# A nanobody on the loops of a CHAP domain

The surface covered by this nanobody consisted mostly of loops, with an arginine from a helix among them, and it mixed small hydrophobic side chains with charged ones. It belonged to a CHAP domain-containing protein from a Flavobacteriales bacterium. Every structure and binding effect described here was computed, not measured.

Target sequence: MAWSATDAVKHAEDNAFATSQKKCAGYVKKALVAGGLAAIDCVHARSCGGGLEAQGFTMVMDQNTDTGTYEKGDVVVIESFADPDGEGKLKGSASGHMAIWNGSIWISDFKQSKDVYPGAGYRMAKPAYKVYRNSGK

Starting nanobody: QVQLAETGGGLVQPGGARTLSCAASESTLTLIYMGWYRQAPGKPRELVAEITADGDLYYGDSLKGRFTISRDNAANTVNLQMNNLAPEDTALYYCNAGYSLGGRSVEYWGQGTQVTVSS

Modelled complex:
């Protein structure tokens, strides 16, 4: 089936929660399937880059080259990171994070209100990430 | 730099059990996760099991509850208990670990240990 960023984003928008459910990769993977792609086989968000590439995505930006300008259907994959504050007030993530760009915001299992980083721990640690794009429409 | 040393591979009869061990060399880096992947001939590498620094457990979908991961903090070791082994479990099993270095994650892999299940 041909890729539809519009269908993928619609699915993500319809299924996002108000707050994180710690299920970001599963929600984005379901959105990609709704966009016409085969399911990708990865458990952790941090590990999904190869599956995205197998489905026609290519890396277009990373944390060093990110311009803040994205296309609908872009997918970000954020690496794992350890608790950044040493006191445990801000938790790290072994799984990393994954989200899809709807044209205005990043959407995972919830709608992100600030930037590519979904929470304070991410914004403090600033783990590496890659933005993937599928230009096959 | 972290080195990961796997032990416990070998030939196993169907229905048998085996424990794989992975010892990580000592390091000043902060551990994020440790676990096991496997790769059978002609197939992509897949997650078998992982335990995080916080003790959370993750298993690959294909295991059907037959495998258990545990961590021995005193020995800086993770163990994979494999039960009721079948020919589809034949693969090269790799230890994998992620550590934090200066806010970045760094990933390490062992050389792998072969598990072969035959009748």
């Amino acid at each position: 089936m041909a890729w539809s960023a519009t269908d993928a984003v619609k699915h993500a928008e319809d299924n996002a929660f108000a707050t994180s459910q710690k299920k970001c990769a599963g929600y984005v993977k379901k959105a990609l399937v709704a966009g016409g792609l085969a399911a990708i086989d990865c458990v952790h968000a941090r590990s999904c880059g190869g599956g995205l590439e197998a489905q026609g995505f290519t890396m277009v930006m990373d944390q060093n080259t990110d311009t803040g300008t994205y296309e609908k259907g872009d997918v970000v994959v954020i690496e794992s990171f350890a608790d950044p504050d040493g006191e445990g007030k801000l938790k790290g993530s072994a799984s990393g994070h994954m989200a899809i760009w709807n044209g205005s915001i990043w959407i995972s299992d919830f709608k992100q209100s600030k930037d590519v980083y979904p929470g304070a721990g991410y914004r403090m640690a600033k783990p590496a990430y890659k933005v993937y794009r599928n230009s096959g429409k | 730099q972290v080195q990961l040393a796997e032990t416990g591979g070998g030939l196993v009869q169907p229905g048998g059990a085996r424990t794989l061990s992975c010892a990580a060399s000592e390091s000043t880096l902060t551990l994020i996760y440790m676990g096991w992947y496997r790769q059978a001939p002609g197939k992509p590498r897949e997650l078998v099991a992982e335990i995080t620094a916080d003790g959370d457990l993750y298993y690959g979908d294909s295991l059907k509850g037959r495998f258990t991961i545990s961590r021995d903090n005193a020995a800086n070791t993770v163990n994979l208990q494999m039960n009721n082994l079948a020919p589809e479990d034949t693969a090269l099993y790799y230890c994998n670990a992620g550590y934090s270095l200066g806010g970045r994650s760094v990933e390490y892999w062992g050389q792998g240990t072969q598990v072969t299940v035959s009748s």

Residues are numbered sequentially along each chain, without an antibody numbering scheme. Each design was made by mutating the running best nanobody and was then compared with it.

## The central patch and its borders

The first design carried Ile32Val in CDR1, where the isoleucine had rested against target residues Ser80, Phe81, Ala82 and Ala94. Predicted binding was greatly reduced, and no reliable complex emerged. Valine is only one carbon smaller, which suggested that this patch needed filling closely.

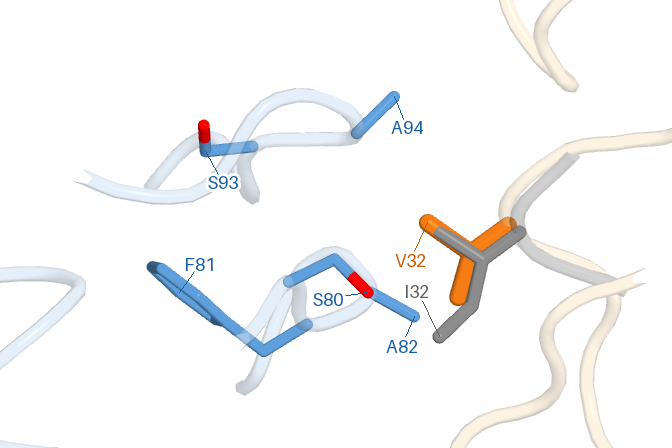
Ile32Val beside target Ser80, Phe81, Ala82 and Ala94, with the old side chain gray, the new one orange and target residues blue. Each close-up shows one of several predicted models, with close polar atoms joined by dashes; only those that persist from model to model count as bonds in the text.

Ile32Thr changed the same position together with Glu50Asp in CDR2, whose glutamate had hydrogen-bonded to target His44 and formed a salt bridge with Arg46. The pair sharply reduced predicted binding and left the nanobody's placement uncertain. Either shorter side chain might have fallen short of its partners.

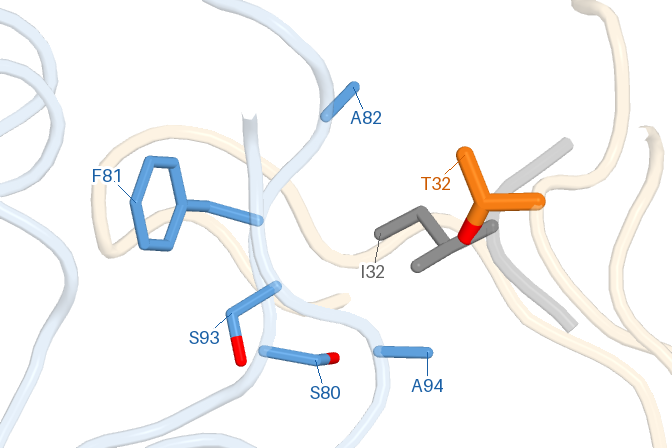
Ile32Thr, laid onto the earlier design's pose, near target Ser80, Phe81, Ala82 and Ala94.

Thr52Met, Ser100Leu and Ser105Gln came together. Thr52 in CDR2 had leaned on target Ala94, while in CDR3 Ser100 had grazed target Ala82, and Ser105 target Glu79 and Ser80. Predicted binding was much reduced, with no dependable bound arrangement. Crowding by the larger side chains was plausible, but no single mutation could be blamed.

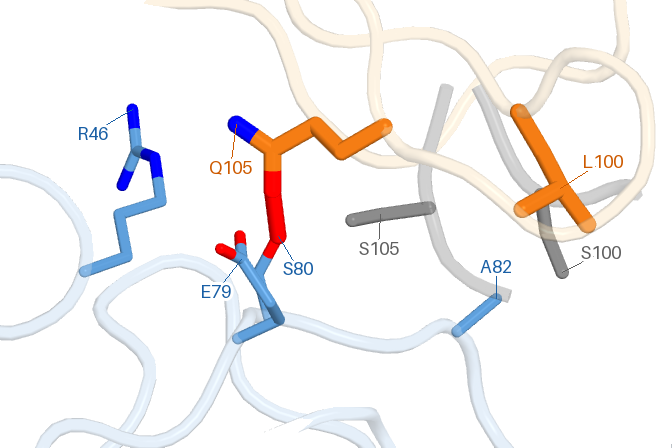
Ser105Gln and Ser100Leu with target Arg46, Glu79, Ser80 and Ala82.

Ile32Leu moved the branch point of the side chain lying on target Ser80, Phe81, Ala82 and Ala94. The result was a large reduction in predicted binding, and the complex could not be modelled confidently. Since leucine matches isoleucine in size, shape probably mattered as well as volume.

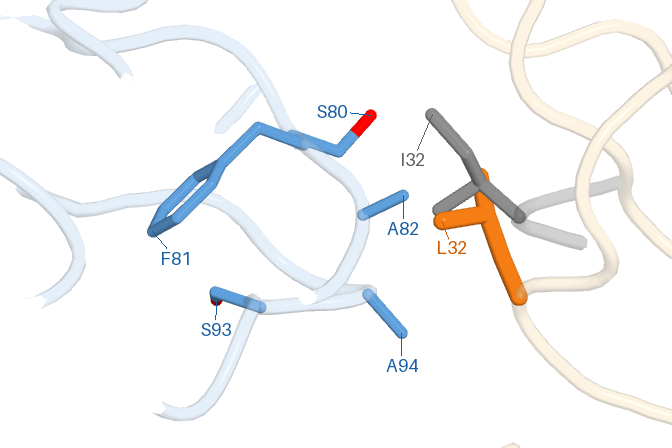
Ile32Leu among target Ser80, Phe81, Ala82, Ser93 and Ala94.

Ser105Arg replaced the serine that had brushed target Glu79 and Ser80. Predicted binding was strongly reduced. Without a trustworthy placement the cause stayed unclear, though arginine may have been too bulky to benefit from the nearby glutamate. The starting nanobody remained the running best.

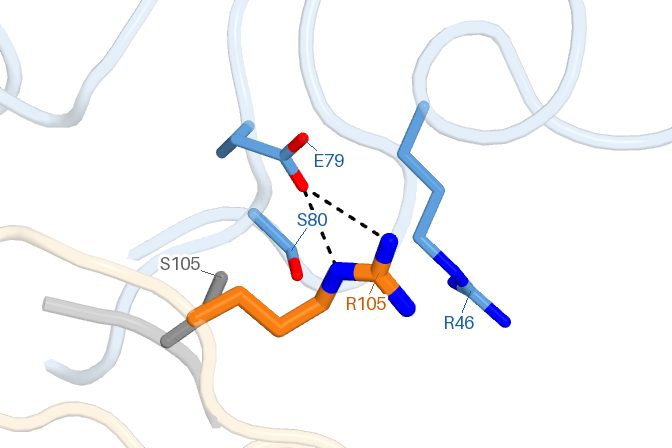
Ser105Arg near target Arg46, Glu79 and Ser80.

Asp54Trp removed a CDR2 aspartate that had formed a salt bridge with target Lys91 but also sat near the like-charged target Asp83. Predicted binding improved, and this design became the running best. The tryptophan spread across target Ala82, Asp83, Gly92, Ser93 and Ala94 and hydrogen-bonded to Asp83, while binder Ser105 gained a hydrogen bond to target Ser80. Broad packing over small residues, with relief of charge repulsion, likely outweighed the lost salt bridge.

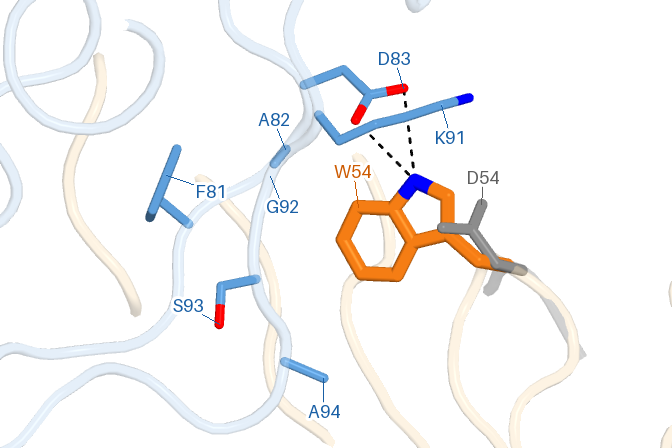
Asp54Trp with target Ala82, Asp83 and the stretch from Lys91 to Ala94.

## CDR3 and the target's C-terminal loop

Gly103Gln added a side chain where glycine had only skimmed target Ala125 and Pro127. Predicted binding was essentially unchanged, so the mutation was not kept. Gln103 made a backbone-to-backbone hydrogen bond with target Ala128, and target Glu79 gained a salt bridge to binder Arg104 and a hydrogen bond to the backbone of binder Ser105. These contacts did not explain the absence of a gain.

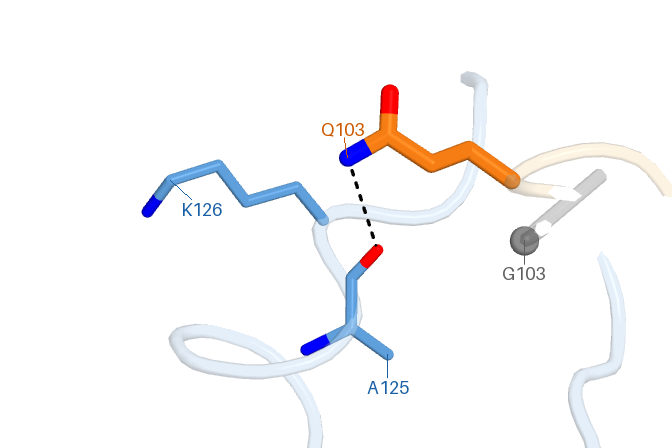
Gly103Gln beside target Ala125 and Lys126.

The next design combined Gly98Ala, Gly103Gln and Arg104His. Gly98 had made no lasting target contact, Gly103 had skimmed the same loop as before, and Arg104 had lain against target Gln63 and Ala128. Together they improved predicted binding, and all were carried forward. Gln103 hydrogen-bonded to the target backbone at Lys126 and Ala128 and rested on Pro127, while His104 hydrogen-bonded to target Glu79 and touched Ala128. Binder Ser100 also settled against target Ala82, and the binder's Ser105 backbone bonded to Glu79. The mutations may have seated CDR3 cooperatively, but their shares could not be separated here.

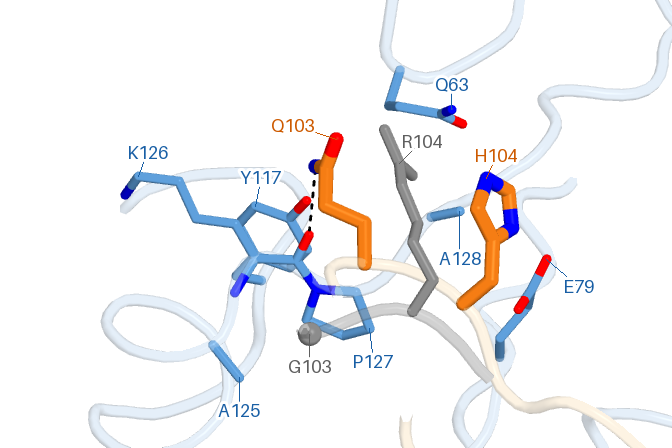
Gly103Gln and Arg104His with target Gln63, Glu79, Lys126, Pro127 and Ala128.

## Around target His44, Arg46, Ala82 and Ala94

Thr52Ile enlarged the side chain resting on target Ala94 and removed its hydroxyl. Predicted binding was reduced. Isoleucine still touched Ala94, but neighbouring contacts shifted: binder Trp54 lost its hydrogen bond to target Asp83, and binder Leu47 and Glu50 lost their packing against target Val43 and His44, respectively. The extra bulk may have nudged CDR2 out of place.

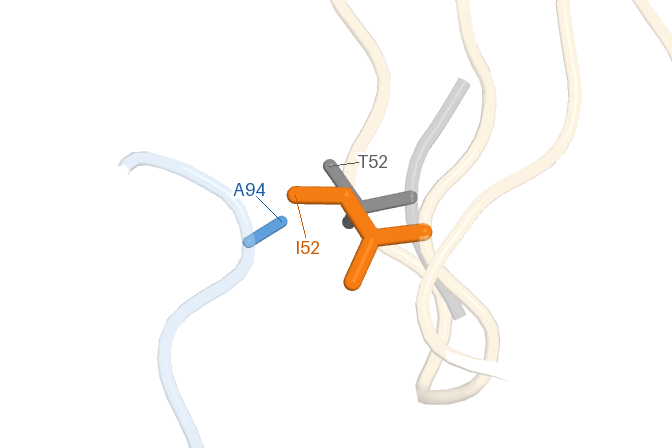
Thr52Ile next to target Ala94.

Glu50Leu took away the carboxylate that had engaged target His44 and Arg46. This greatly reduced predicted binding. Leucine made only glancing contact with target His44 and Ala94, and binder Ile32 and Thr52 came off Ala94. New polar contacts, including a salt bridge from binder Glu107 to target Arg46, apparently could not replace the original network.

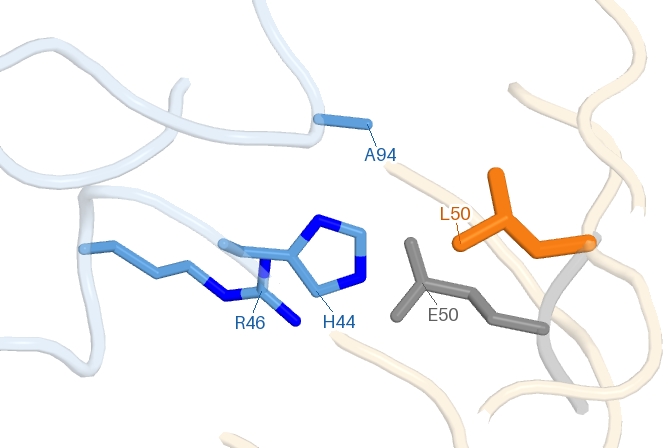
Glu50Leu with target His44, Arg46 and Ala94.

Ser100Phe put an aromatic ring where serine had nestled against target Ala82. Predicted binding was severely reduced, and no convincing complex formed in the model. Limited room would account for this and would also fit the earlier design containing Ser100Leu.

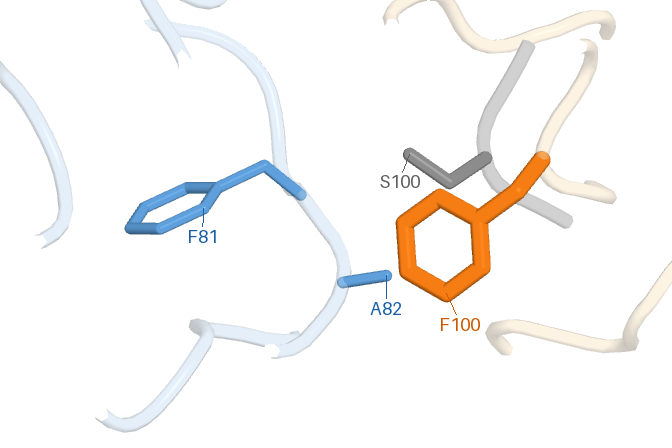
Ser100Phe beside target Phe81 and Ala82.

Tyr33Asp replaced a CDR1 tyrosine that had hydrogen-bonded to target Arg46 and lain against both Arg46 and Ala94. A large reduction in predicted binding followed, with the nanobody's position unresolved. Although aspartate can pair with arginine, it probably lacked the reach and packing surface of the ring.

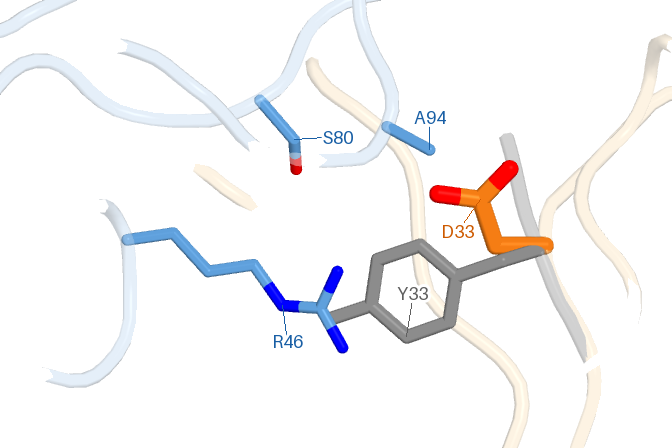
Tyr33Asp, laid onto the earlier design's pose, with target Arg46, Ser80 and Ala94.

Tyr33Phe and Gln103Gly removed, respectively, the hydroxyl of the tyrosine bonded to target Arg46 and the glutamine lying along target Lys126 to Ala128. Predicted binding was reduced. Phe33 kept the packing but lost the hydrogen bond, Gly103 merely grazed target Ala125, and binder His104 let go of target Glu79 and Ala128. Either mutation could have contributed.

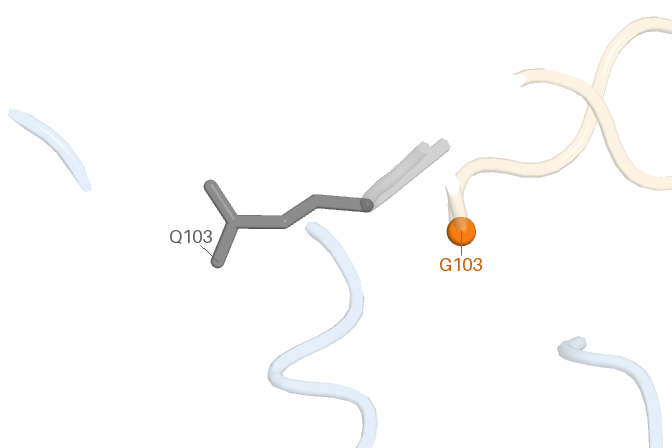
Gln103Gly, with the old binder laid onto the new pose and no target residue close enough to draw.

## The rim of the interface

Thr30Val exchanged a hydroxyl for a methyl group on a CDR1 residue touching target Ala82. Predicted binding stayed about the same, and the running best kept threonine. Valine made the same contact, suggesting that the hydroxyl mattered little.

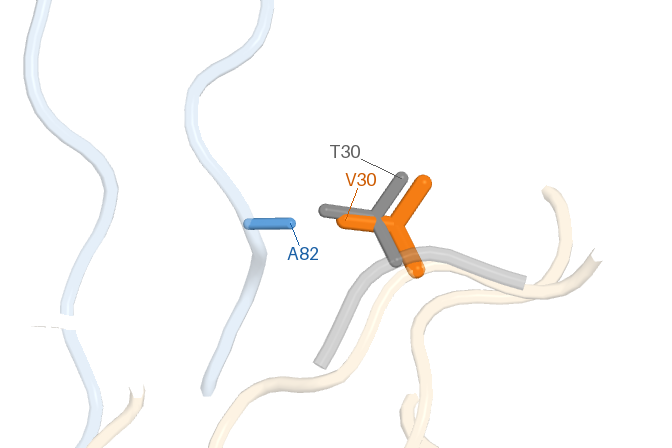
Thr30Val next to target Ala82.

Leu31Ile altered a neighbour that had scarcely reached target Ala82. It left predicted binding effectively unchanged and was not retained. Isoleucine was equally peripheral, which probably explained the tolerance, although binder Ser100 lost its packing against Ala82.

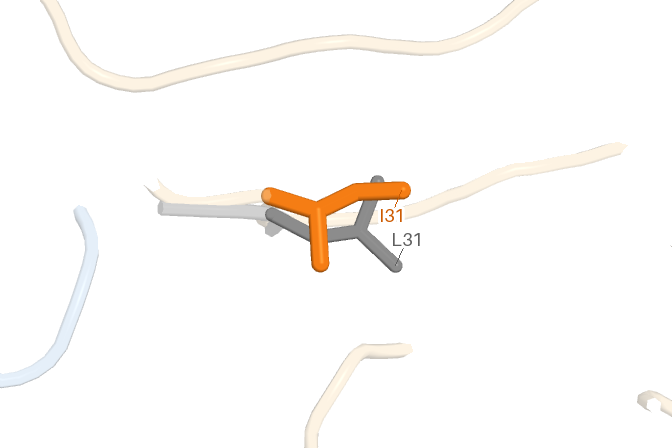
Leu31Ile, with no target residue near enough to draw.

Gln103Gly, now alone, removed the glutamine that had engaged target Lys126, Pro127 and Ala128. Predicted binding was reduced. Glycine only brushed that loop, and binder His104 again lost target Glu79 and Ala128. Gln103 therefore seemed to help position its neighbour once Ala98 and His104 were present, despite making no clear difference without them. The earlier paired loss thus could not be pinned on Tyr33Phe.

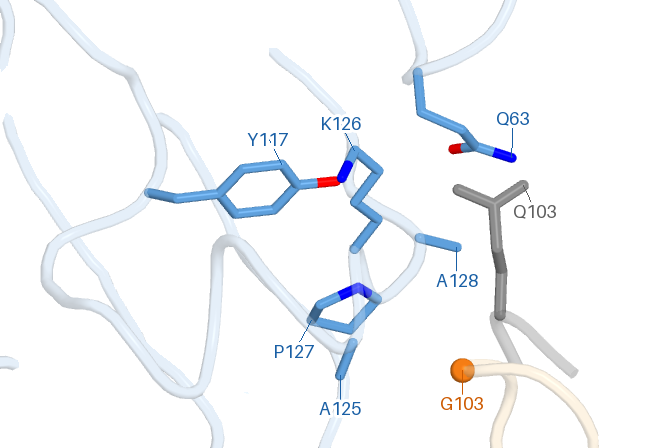
Gln103Gly with target Gln63, Tyr117 and Ala125 to Ala128.

Thr52Ser and Tyr58Trp changed CDR2 residues that had rested on target Ala94 and His44, respectively. Predicted binding improved, and both mutations were kept. Ser52 touched Ala94 only lightly, while Trp58 lay against target Val43. The larger ring may have suited that hydrophobic side chain, or serine may have eased crowding, but neither mutation was tested alone.

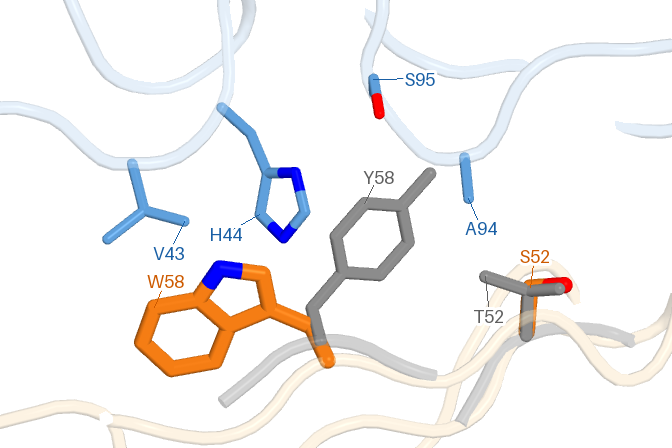
Tyr58Trp and Thr52Ser with target Val43, His44, Ala94 and Ser95.

## The whole interface

The best design overall carried Thr52Ser, Asp54Trp, Tyr58Trp, Gly98Ala, Gly103Gln and Arg104His. Its predicted binding was greatly improved over the start, and its interface was modelled with confidence.

Final nanobody: QVQLAETGGGLVQPGGARTLSCAASESTLTLIYMGWYRQAPGKPRELVAEISAWGDLWYGDSLKGRFTISRDNAANTVNLQMNNLAPEDTALYYCNAAYSLGQHSVEYWGQGTQVTVSS

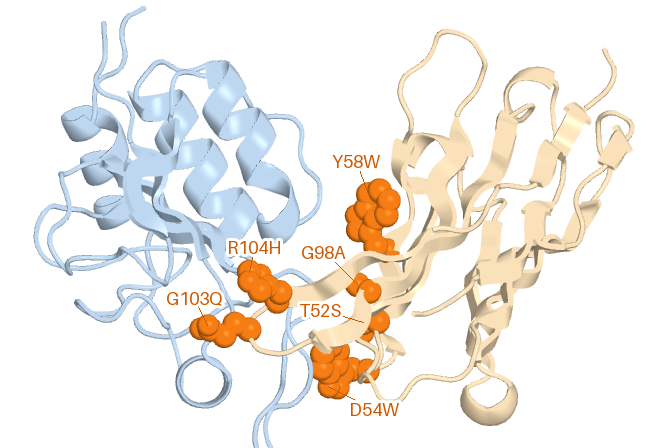
The final complex, with the target pale blue, the binder pale orange and side chains that differ from the start as orange spheres.

The predictions favored a binder that kept Ile32 fitted to target Ser80, Phe81, Ala82 and Ala94, an aromatic ring at position 33 against target Arg46, and Glu50 reaching target His44 and Arg46. They rewarded tryptophan at 54, lying over the small residues near target Asp83. In CDR3 they favored Ala98, Gln103 and His104 as a set, with hydrogen bonds to the target backbone and Glu79, and in CDR2 they favored Ser52 and Trp58 as a pair.

Binder positions 30 and 31 tolerated conservative swaps. The predictions disfavored even subtle reshaping of Ile32, aspartate at 33, loss of the glutamate at 50, and designs with bulkier side chains at 52, 100 or 105.